Side-chain changes in a minibinder against a Shewanella YfaZ protein

The target is a YfaZ family protein from Shewanella.

Target sequence: MKTKLALLLLASLSLTAQASNLNLGINDDVISTDLQMELNPSANLVMGYLYSNDEGHMVSAAAHMTHDAGVHHFEVGPKFSHYWAKNSSNGSVVAIGGRYSLDLGSNIALKTSAYYAPSVLSFGSVDGQYELDGKIQFQVNPSLGLFAGYRNIRLQYDNSRDNTFDSGFYIGASANF

Starting binder sequence: QHISLAEFFRMMFQMMMSMFESKLEEKKGKGDEKEAKAVEEAMEMFKAWFKEFMKEVEKAEQQ

This is the structural model for those sequences.
């Protein structure tokens, strides 16, 4: 069997063995994407990338323990992020936080998240970080959702001003596969 | 032949703990006892969380 065919088969098996969700968000300064893989009903892995024309790049990986209670969905865990900043120094953080989703009925959900990294969990030149995010998502069909929201991502530095990587409204789409 | 999901997460967690251990030694060396304690508390919290997380990963591998 050819090596490329074997790699394609392995990738296909990995994708078909796990539920996946891809989100794409955009505003006038920022493009963001994340990929969520459900490990089982109680745990997930979320990998993210954000590009800000003004501020630079960020990659992230989060792992969550999850819990459903009726219309409520809770997730809690660490989030590692690395920042390549255009106007300040680079750095990494390990934040703690989570995500919350509320099923509002009529194919509408409120989805929020918050993560915080104190200075002692910050590395390189970064001396702290937080993220706050809230969006309303309308599910067009089982595979496709559309959303609009507000996001604040802030980097803190010991000897310089904070760097606001994103602060504003955004829109986007969500795909389940 | 390949790294299991459990092995992958154990490796990632060990890397994260190693980063925290380095930060802890830095804070202890500078005499920053409050910050050193904060790092220790964060490490213990992540260890407890990771223990529970790995139970779910291991269930998923046994399916």
């Amino acid at each position: 069997m050819k090596t490329k065919l074997a790699l394609l088969l392995l990738a296909s098996l990995s994708l078909t063995a796990q539920a996946s969700n891809l989100n794409l968000g955009i505003n006038d300064d920022v493009i963001s994407t994340d990929l969520q893989m459900e490990l089982n009903p109680s745990a997930n892995l979320v990998m993210g990338y954000l590009y800000s024309n003004d501020e630079g790049h960020m990659v992230s990986a989060a792992a969550h323990m999850t819990h459903d209670a009726g219309v409520h969905h809770f997730e809690v865990g660490p989030k590692f992020s690395h920042y390549w900043a255009k106007n300040s120094s680079n750095g990494s953080v390990v934040a703690i936080g989570g995500r919350y989703s509320l099923d509002l009925g009529s194919n509408i959900a409120l989805k929020t998240s918050a993560y915080y990294a104190p200075s002692v969990l910050s590395f390189g030149s970064v001396d702290g970080q937080y993220e706050l995010d809230g969006k309303i998502q309308f599910q067009v069909n089982p595979s496709l959702g559309l959303f609009a929201g507000y996001r604040n991502i802030r980097l803190q530095y010991d000897n310089s001003r904070d760097n606001t990587f994103d602060s504003g409204f955004y829109i986007g789409a969500s795909a389940n596969f | 032949q390949h790294i299991s999901l459990a092995e992958f997460f154990r490796m990632m967690f060990q890397m994260m703990m190693s980063m925290f251990e380095s930060k802890l030694e830095e804070k202890k060396g500078k005499g920053d006892e409050k910050e050193a304690k904060a790092v220790e508390e964060a490490m213990e919290m992540f260890k407890a969380w990771f223990k529970e997380f790995m139970k779910e990963v291991e269930k998923a591998e046994q399916q």

Every structure and binding outcome described here is a computational prediction, with no measurement behind it.

Round 1 makes the change M19I in the starting design, our first template, and predicted affinity decreases sharply. Met19, in the binder's first helix, lies against the target's Phe80 and Phe123, whereas the variant cannot be placed reliably on the target. Flexible methionine may fit these rings better than branched isoleucine. The template keeps Met19.

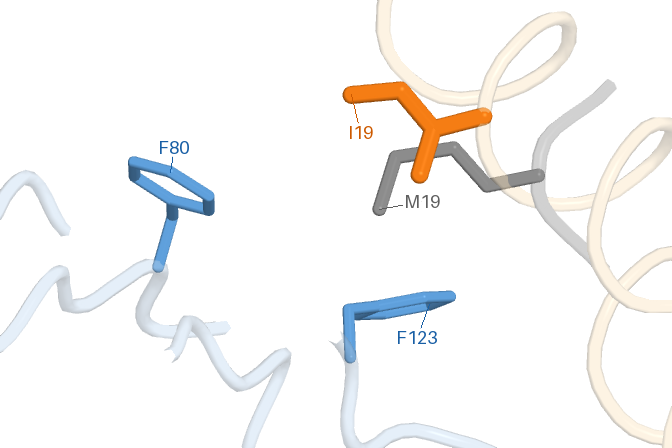
M19I beside target Phe80 and Phe123, with the old side chain in gray, the new one in orange and target residues in blue. The close-ups each come from a single predicted structure, whose polar contacts are dashed; only those that persist from model to model count as bonds in the text.

Round 2, M16W+K23Y+W49M+E56M, comes out far behind in the prediction and is dropped. In the template, Met16 touches target Val94, while Lys23, Trp49 and Glu56 hydrogen-bond to the target's Ser122 backbone, Val76 backbone and Asn40, respectively. Both binder helices are altered and no dependable pose emerges, so no single change can be blamed.

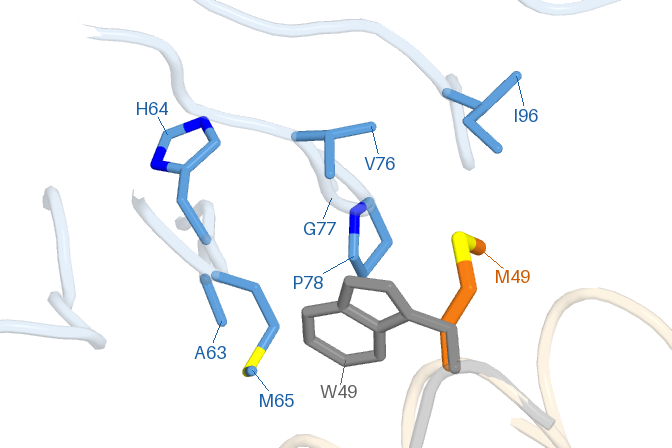
W49M, overlaid on the template's pose, near target Ala63 to Met65 and Val76 to Pro78.

Round 3 tries F20L, which gives a better predicted binder and becomes the template. Phe20 in the first helix contacts target Val94, Leu121 and Phe123; leucine retains only Phe123. The contacts do not explain the gain, though a smaller hydrophobic side chain might let the helix settle more comfortably.

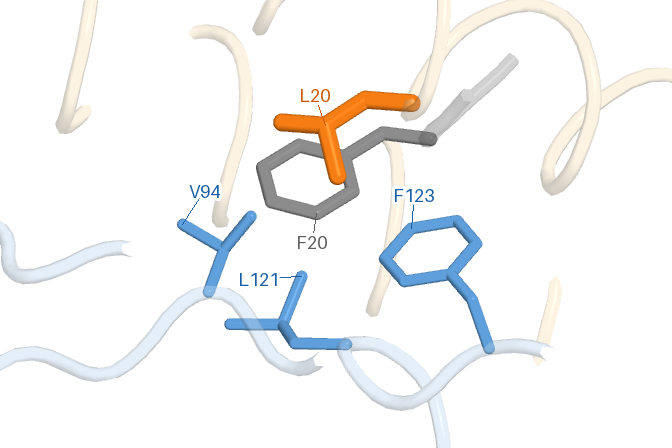
F20L with target Val94, Leu121 and Phe123.

With F9Y+M12R+L20K+E35D in round 4, the modelled interaction gets much weaker, and the template stands. Before the changes, binder Phe9 meets target Leu39 and Leu45, Met12 grazes Ala61, Leu20 meets Phe123 and Glu35 meets Val120. Afterwards the binder's position is uncertain. Putting polar or charged groups against such nonpolar partners is a plausible cause.

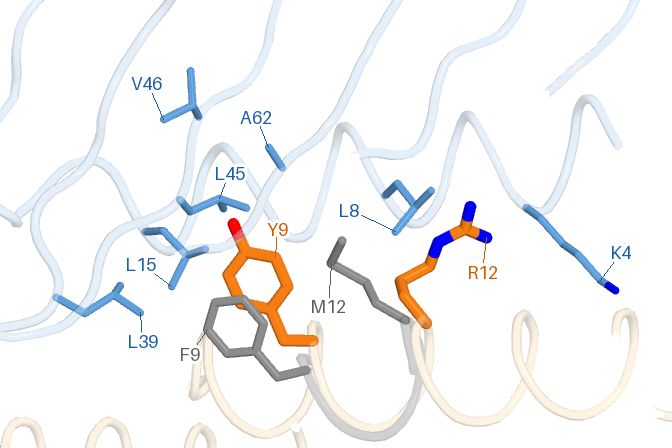
F9Y+M12R, overlaid on the template's pose, near target residues including Leu8, Leu39 and Leu45.

Round 5 introduces F9L+W49F, and the modelled interface improves. Binder Leu9 keeps target Leu45 but lets go of Leu39. In the second helix, Phe49 covers the same target strand residues as tryptophan, Ala63 to Met65, Gly77 and Pro78, without the hydrogen bond to Val76. Binder Phe53 also gains target Asn44. Ring packing at position 49 seems to matter more than that bond, although either change could supply the benefit. Both enter the template.

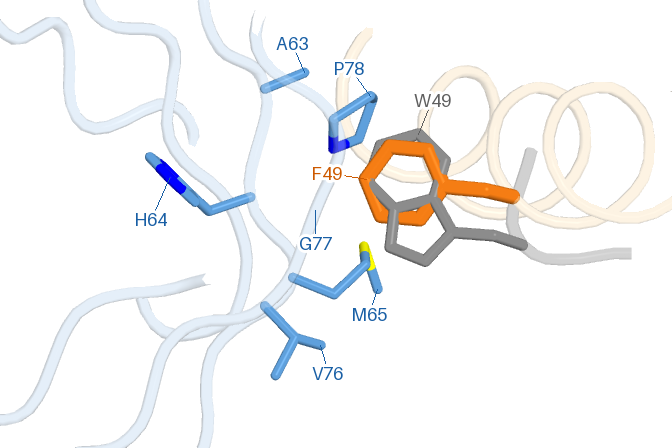
W49F against target Ala63 to Met65 and Val76 to Pro78.

In round 6, E56H leaves predicted affinity about the same. Near the end of the second helix, histidine reproduces glutamate's hydrogen bond to target Asn40 and its packing with Asn40, Ala43 and Met65. The negative charge therefore appears dispensable. Glu56 stays.

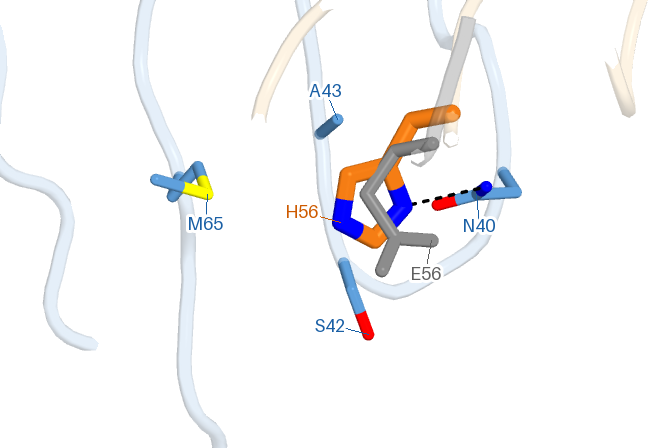
E56H with target Asn40, Ser42, Ala43 and Met65.

Round 7 combines F8I+M12A+M15E+K59E, and predicted affinity increases. None of the replaced residues has a consistent target contact. Now the binder's first helix engages the target's N-terminal helix: Ile8 meets Ser12 and Leu15, Ala12 meets Leu9, and Glu15 meets Lys4 and Leu5. Binder Met11 and Met19 gain target Leu8 and Lys2, respectively, while Glu59 only brushes target Asn40. Small alanine may let the helices approach, and glutamate may complement the target's lysine, but the effects cannot be separated. All four changes are carried forward.

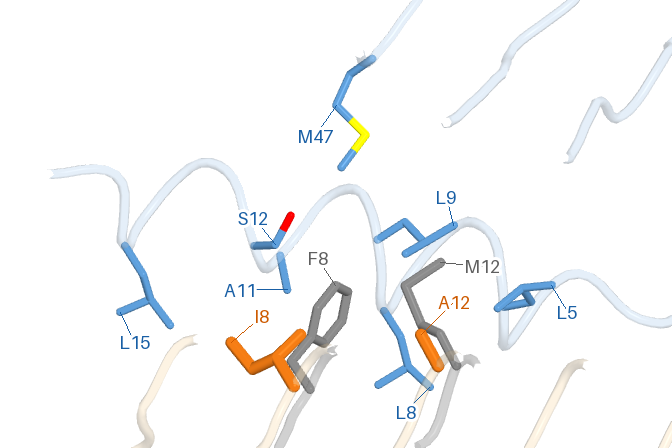
F8I+M12A beside target residues including Leu8, Leu9, Ser12 and Leu15.

Round 8, F46L+E56H, comes out roughly level in the prediction and is not adopted. Phe46, in the second helix, spans target Pro78, Val94, Ile96 and Leu121, while leucine reaches only Pro78. His56 preserves a hydrogen bond to target Asn40. New contacts from binder Glu52 to target Met65 and binder Glu59 to Asn40 may offset the lost packing.

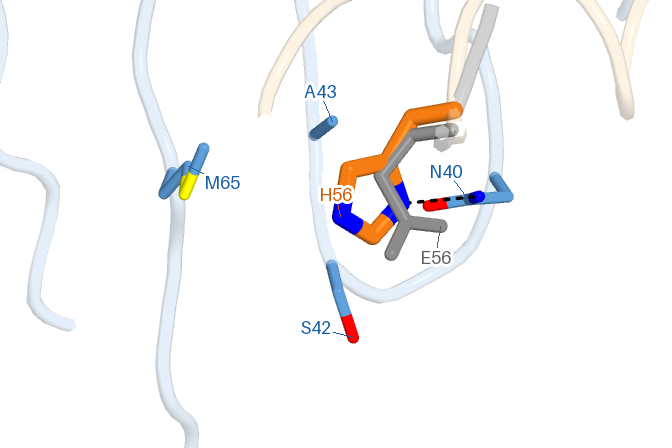
E56H near target Asn40, Ser42, Ala43 and Met65.

F49V, in round 9, yields a far poorer predicted binder. Where the phenyl ring covers target Ala63 to Met65, Gly77 and Pro78, valine scarcely reaches Pro78. Alanine and glycine offer little side chain to meet, so the binder probably needs a broad ring to reach this surface. Phe49 stays.

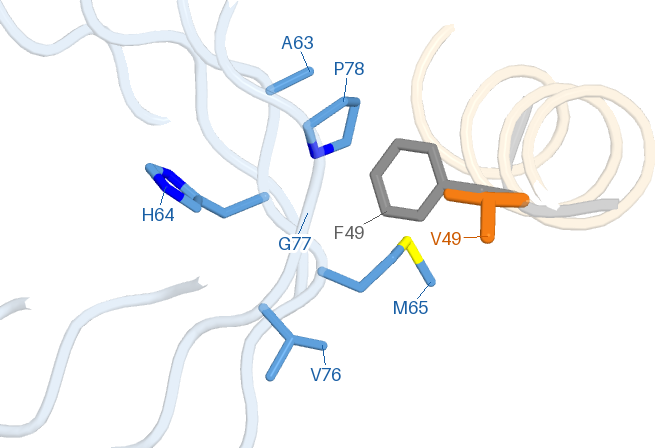
F49V facing target Ala63 to Met65 and Val76 to Pro78.

Round 10 tests E15P+E52D, and the modelled interface deteriorates. Pro15 gives up target Lys4 and Leu5, and binder Ile8, Met11 and Ala12 lose their leucine partners on that target helix. Position 52 skims target Met65 either way. Proline, which lacks the backbone hydrogen needed for helical bonding, is the likelier cause. Neither change is kept.

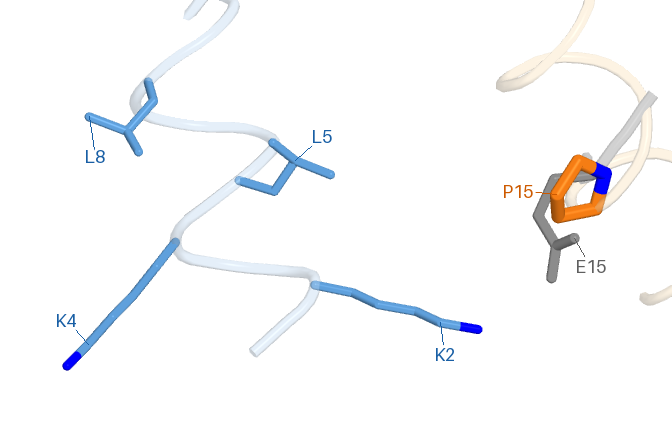
E15P with target Lys2, Lys4, Leu5 and Leu8.

In round 11, A12V+V57F falls far behind in the prediction and is discarded. Phe57 turns a marginal contact with target Leu39 into packing, but Val12 loses alanine's contact with target Leu9. Binder Met11 and Met19 also part from target Leu8 and Lys2. Valine may crowd the paired helices, though the new ring could also shift the binder.

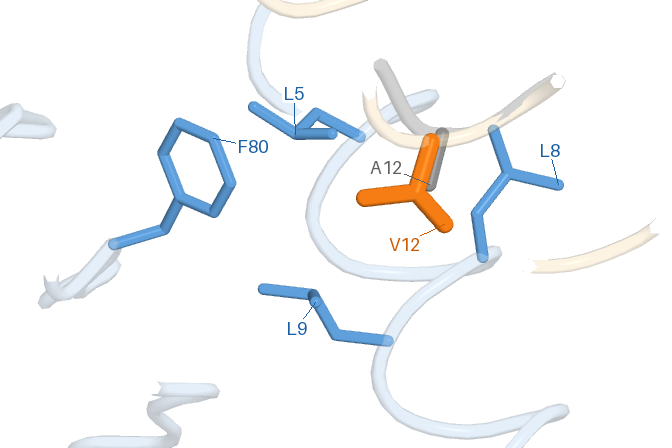
A12V among target Leu5, Leu8, Leu9 and Phe80.

Round 12 applies E15P+F46L+F49Y+E52D, and predicted affinity decreases greatly. Tyr49 hydrogen-bonds to the target backbone at Ala63, Met65 and Val76, and Asp52 rests on Met65. However, Leu46 loses target Ile96 and Leu121, and Pro15 again comes with lost contacts along the target helix. The added hydrogen bonds apparently cannot compensate, and the template is unchanged.

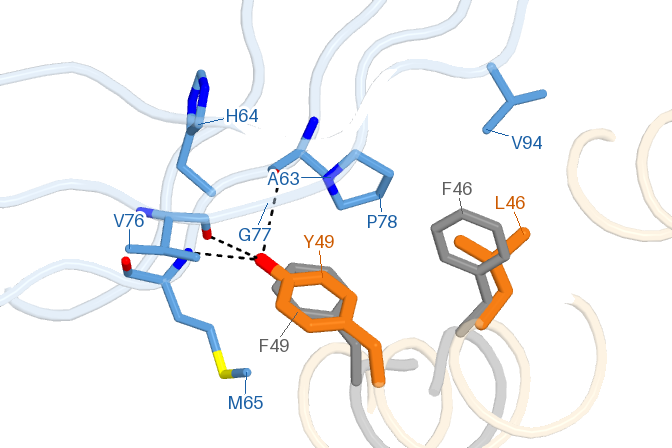
F46L+F49Y with target Ala63 to Met65, Val76 to Pro78 and Val94.

The modelled interaction for round 13, L5E+I8F+E15M+F49W, gets weaker. Binder Glu5 trades packing on target Leu45 for a hydrogen bond to Gln18. The other changes restore starting residues: Phe8 keeps isoleucine's partners, Trp49 regains its bond to target Val76, and Met15 loses target Lys4 and hardly reaches Leu5. Losses along the binder's first helix may be responsible. The set is dropped.

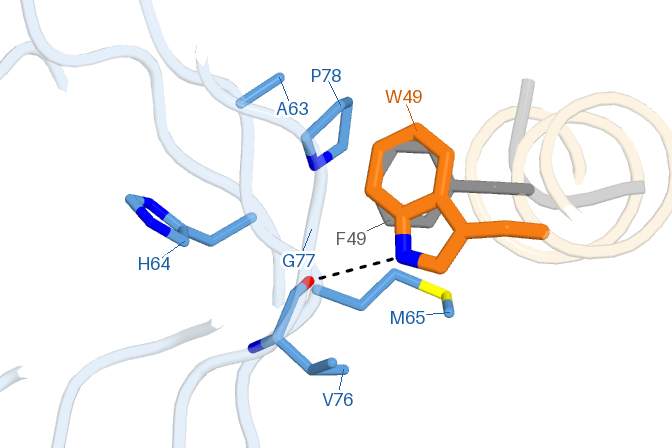
F49W against target Ala63 to Met65 and Val76 to Pro78.

Round 14 tries E56H alone on the current template, and the modelled interaction is essentially unchanged. Histidine still hydrogen-bonds to target Asn40, as binder Glu59 now does too. This may balance lost packing, including that of binder positions 53 and 56 on target Met65. Glu56 is retained.

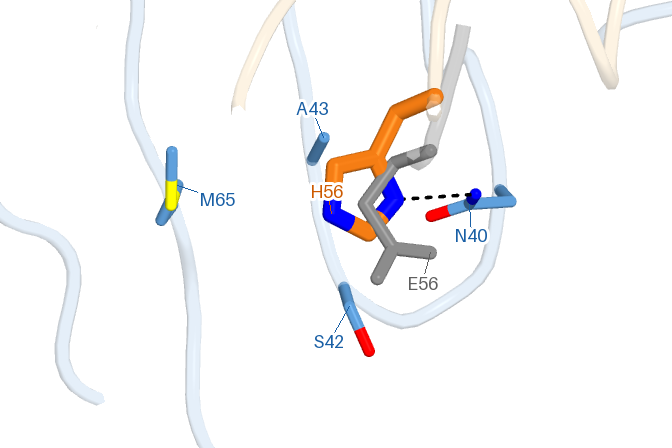
E56H beside target Asn40, Ser42, Ala43 and Met65.

Round 15 makes L5F+V39Y, a much poorer predicted binder that is set aside. In the template, Leu5 sits against target Leu15 and Leu45, and Val39, in the second helix, against Val120 in a target loop. The variant finds no convincing pose, suggesting that at least one site lacks room for a ring.

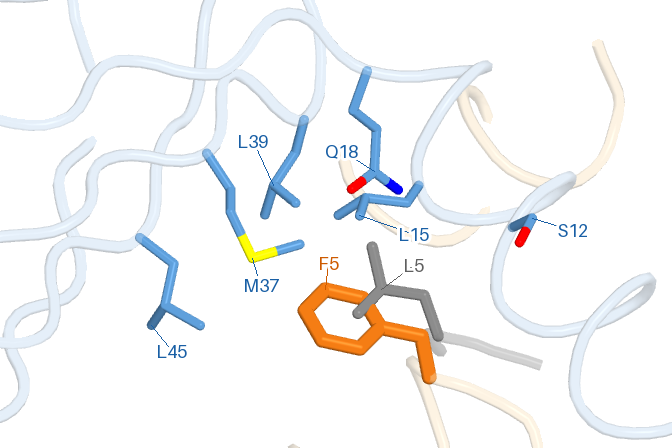
L5F near target residues including Leu15, Gln18 and Leu45.

With E15V+M16Y+M19Y+F49A in round 16, the modelled interface deteriorates severely, and the template holds. There is no trustworthy pose to inspect. Removing the ring at 49 is a likely contributor, given round 9. Yet valine also removes the charge beside target Lys4, and tyrosines replace flexible methionines facing target Val94 and Phe123.

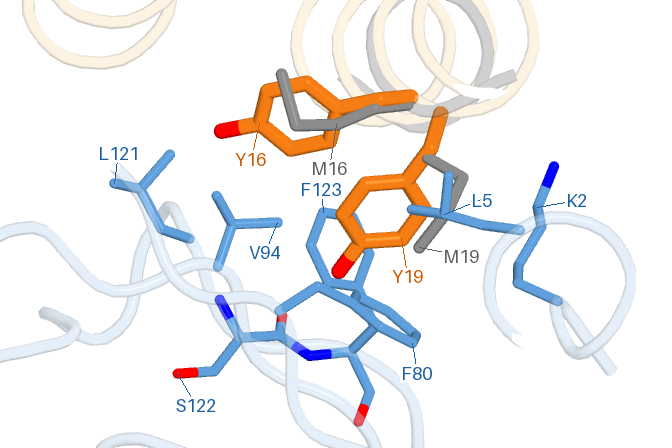
M16Y+M19Y, overlaid on the template's pose, near target residues including Lys2, Phe80, Val94 and Phe123.

Round 17, A12V+E59S, comes out behind in the prediction and is not kept. Binder Val12 touches target Leu8 instead of Leu9, while Ser59, like glutamate, only grazes target Asn40. Both variants containing Val12 lose the Leu9 contact, which suggests that alanine fits better, although neither isolates the change.

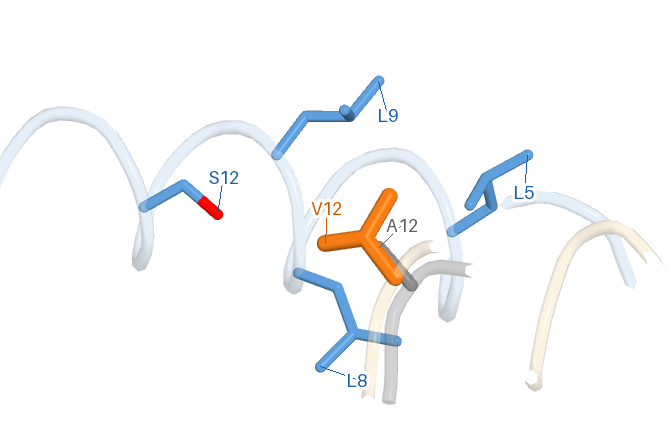
A12V with target Leu5, Leu8, Leu9 and Ser12.

The best design overall is the template from round 7, carrying F8I+F9L+M12A+M15E+F20L+W49F+K59E. It is a far better predicted binder than the starting design, and its interface is modelled with confidence.

Final sequence: QHISLAEILRMAFQEMMSMLESKLEEKKGKGDEKEAKAVEEAMEMFKAFFKEFMKEVEEAEQQ

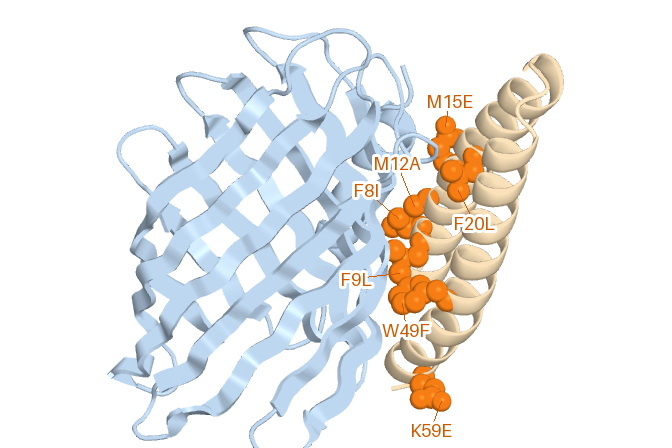
The final complex, with the target in pale blue, the binder in pale orange and side chains that differ from the start as orange spheres.

For this target, the predictions favor a largely hydrophobic face spread over both binder helices. In the first, Leu5, Ile8, Met11, a small Ala12 and an acidic Glu15 line the target's N-terminal helix, although the evidence for these comes from contacts and grouped changes. Binder Leu9 and Met16 meet target strands, while flexible Met19 and medium-sized Leu20 suit target Phe123.

In the second helix, the predictions favor an aromatic ring at 49, flanked by Phe46 and Phe53, over the target's strands; leucine at 46 is tolerated in one combination. Compact Val39 and Ala42 meet the target loop at Val120 and Leu121, and position 56 accepts glutamate or histidine as a hydrogen-bond partner for target Asn40. The clearest things to avoid are isoleucine at 19 and a small side chain at 49. With less certainty, the predictions also disfavor proline at 15, valine at 12, added bulk at 5 and 39 together, and charged groups aimed at nonpolar patches.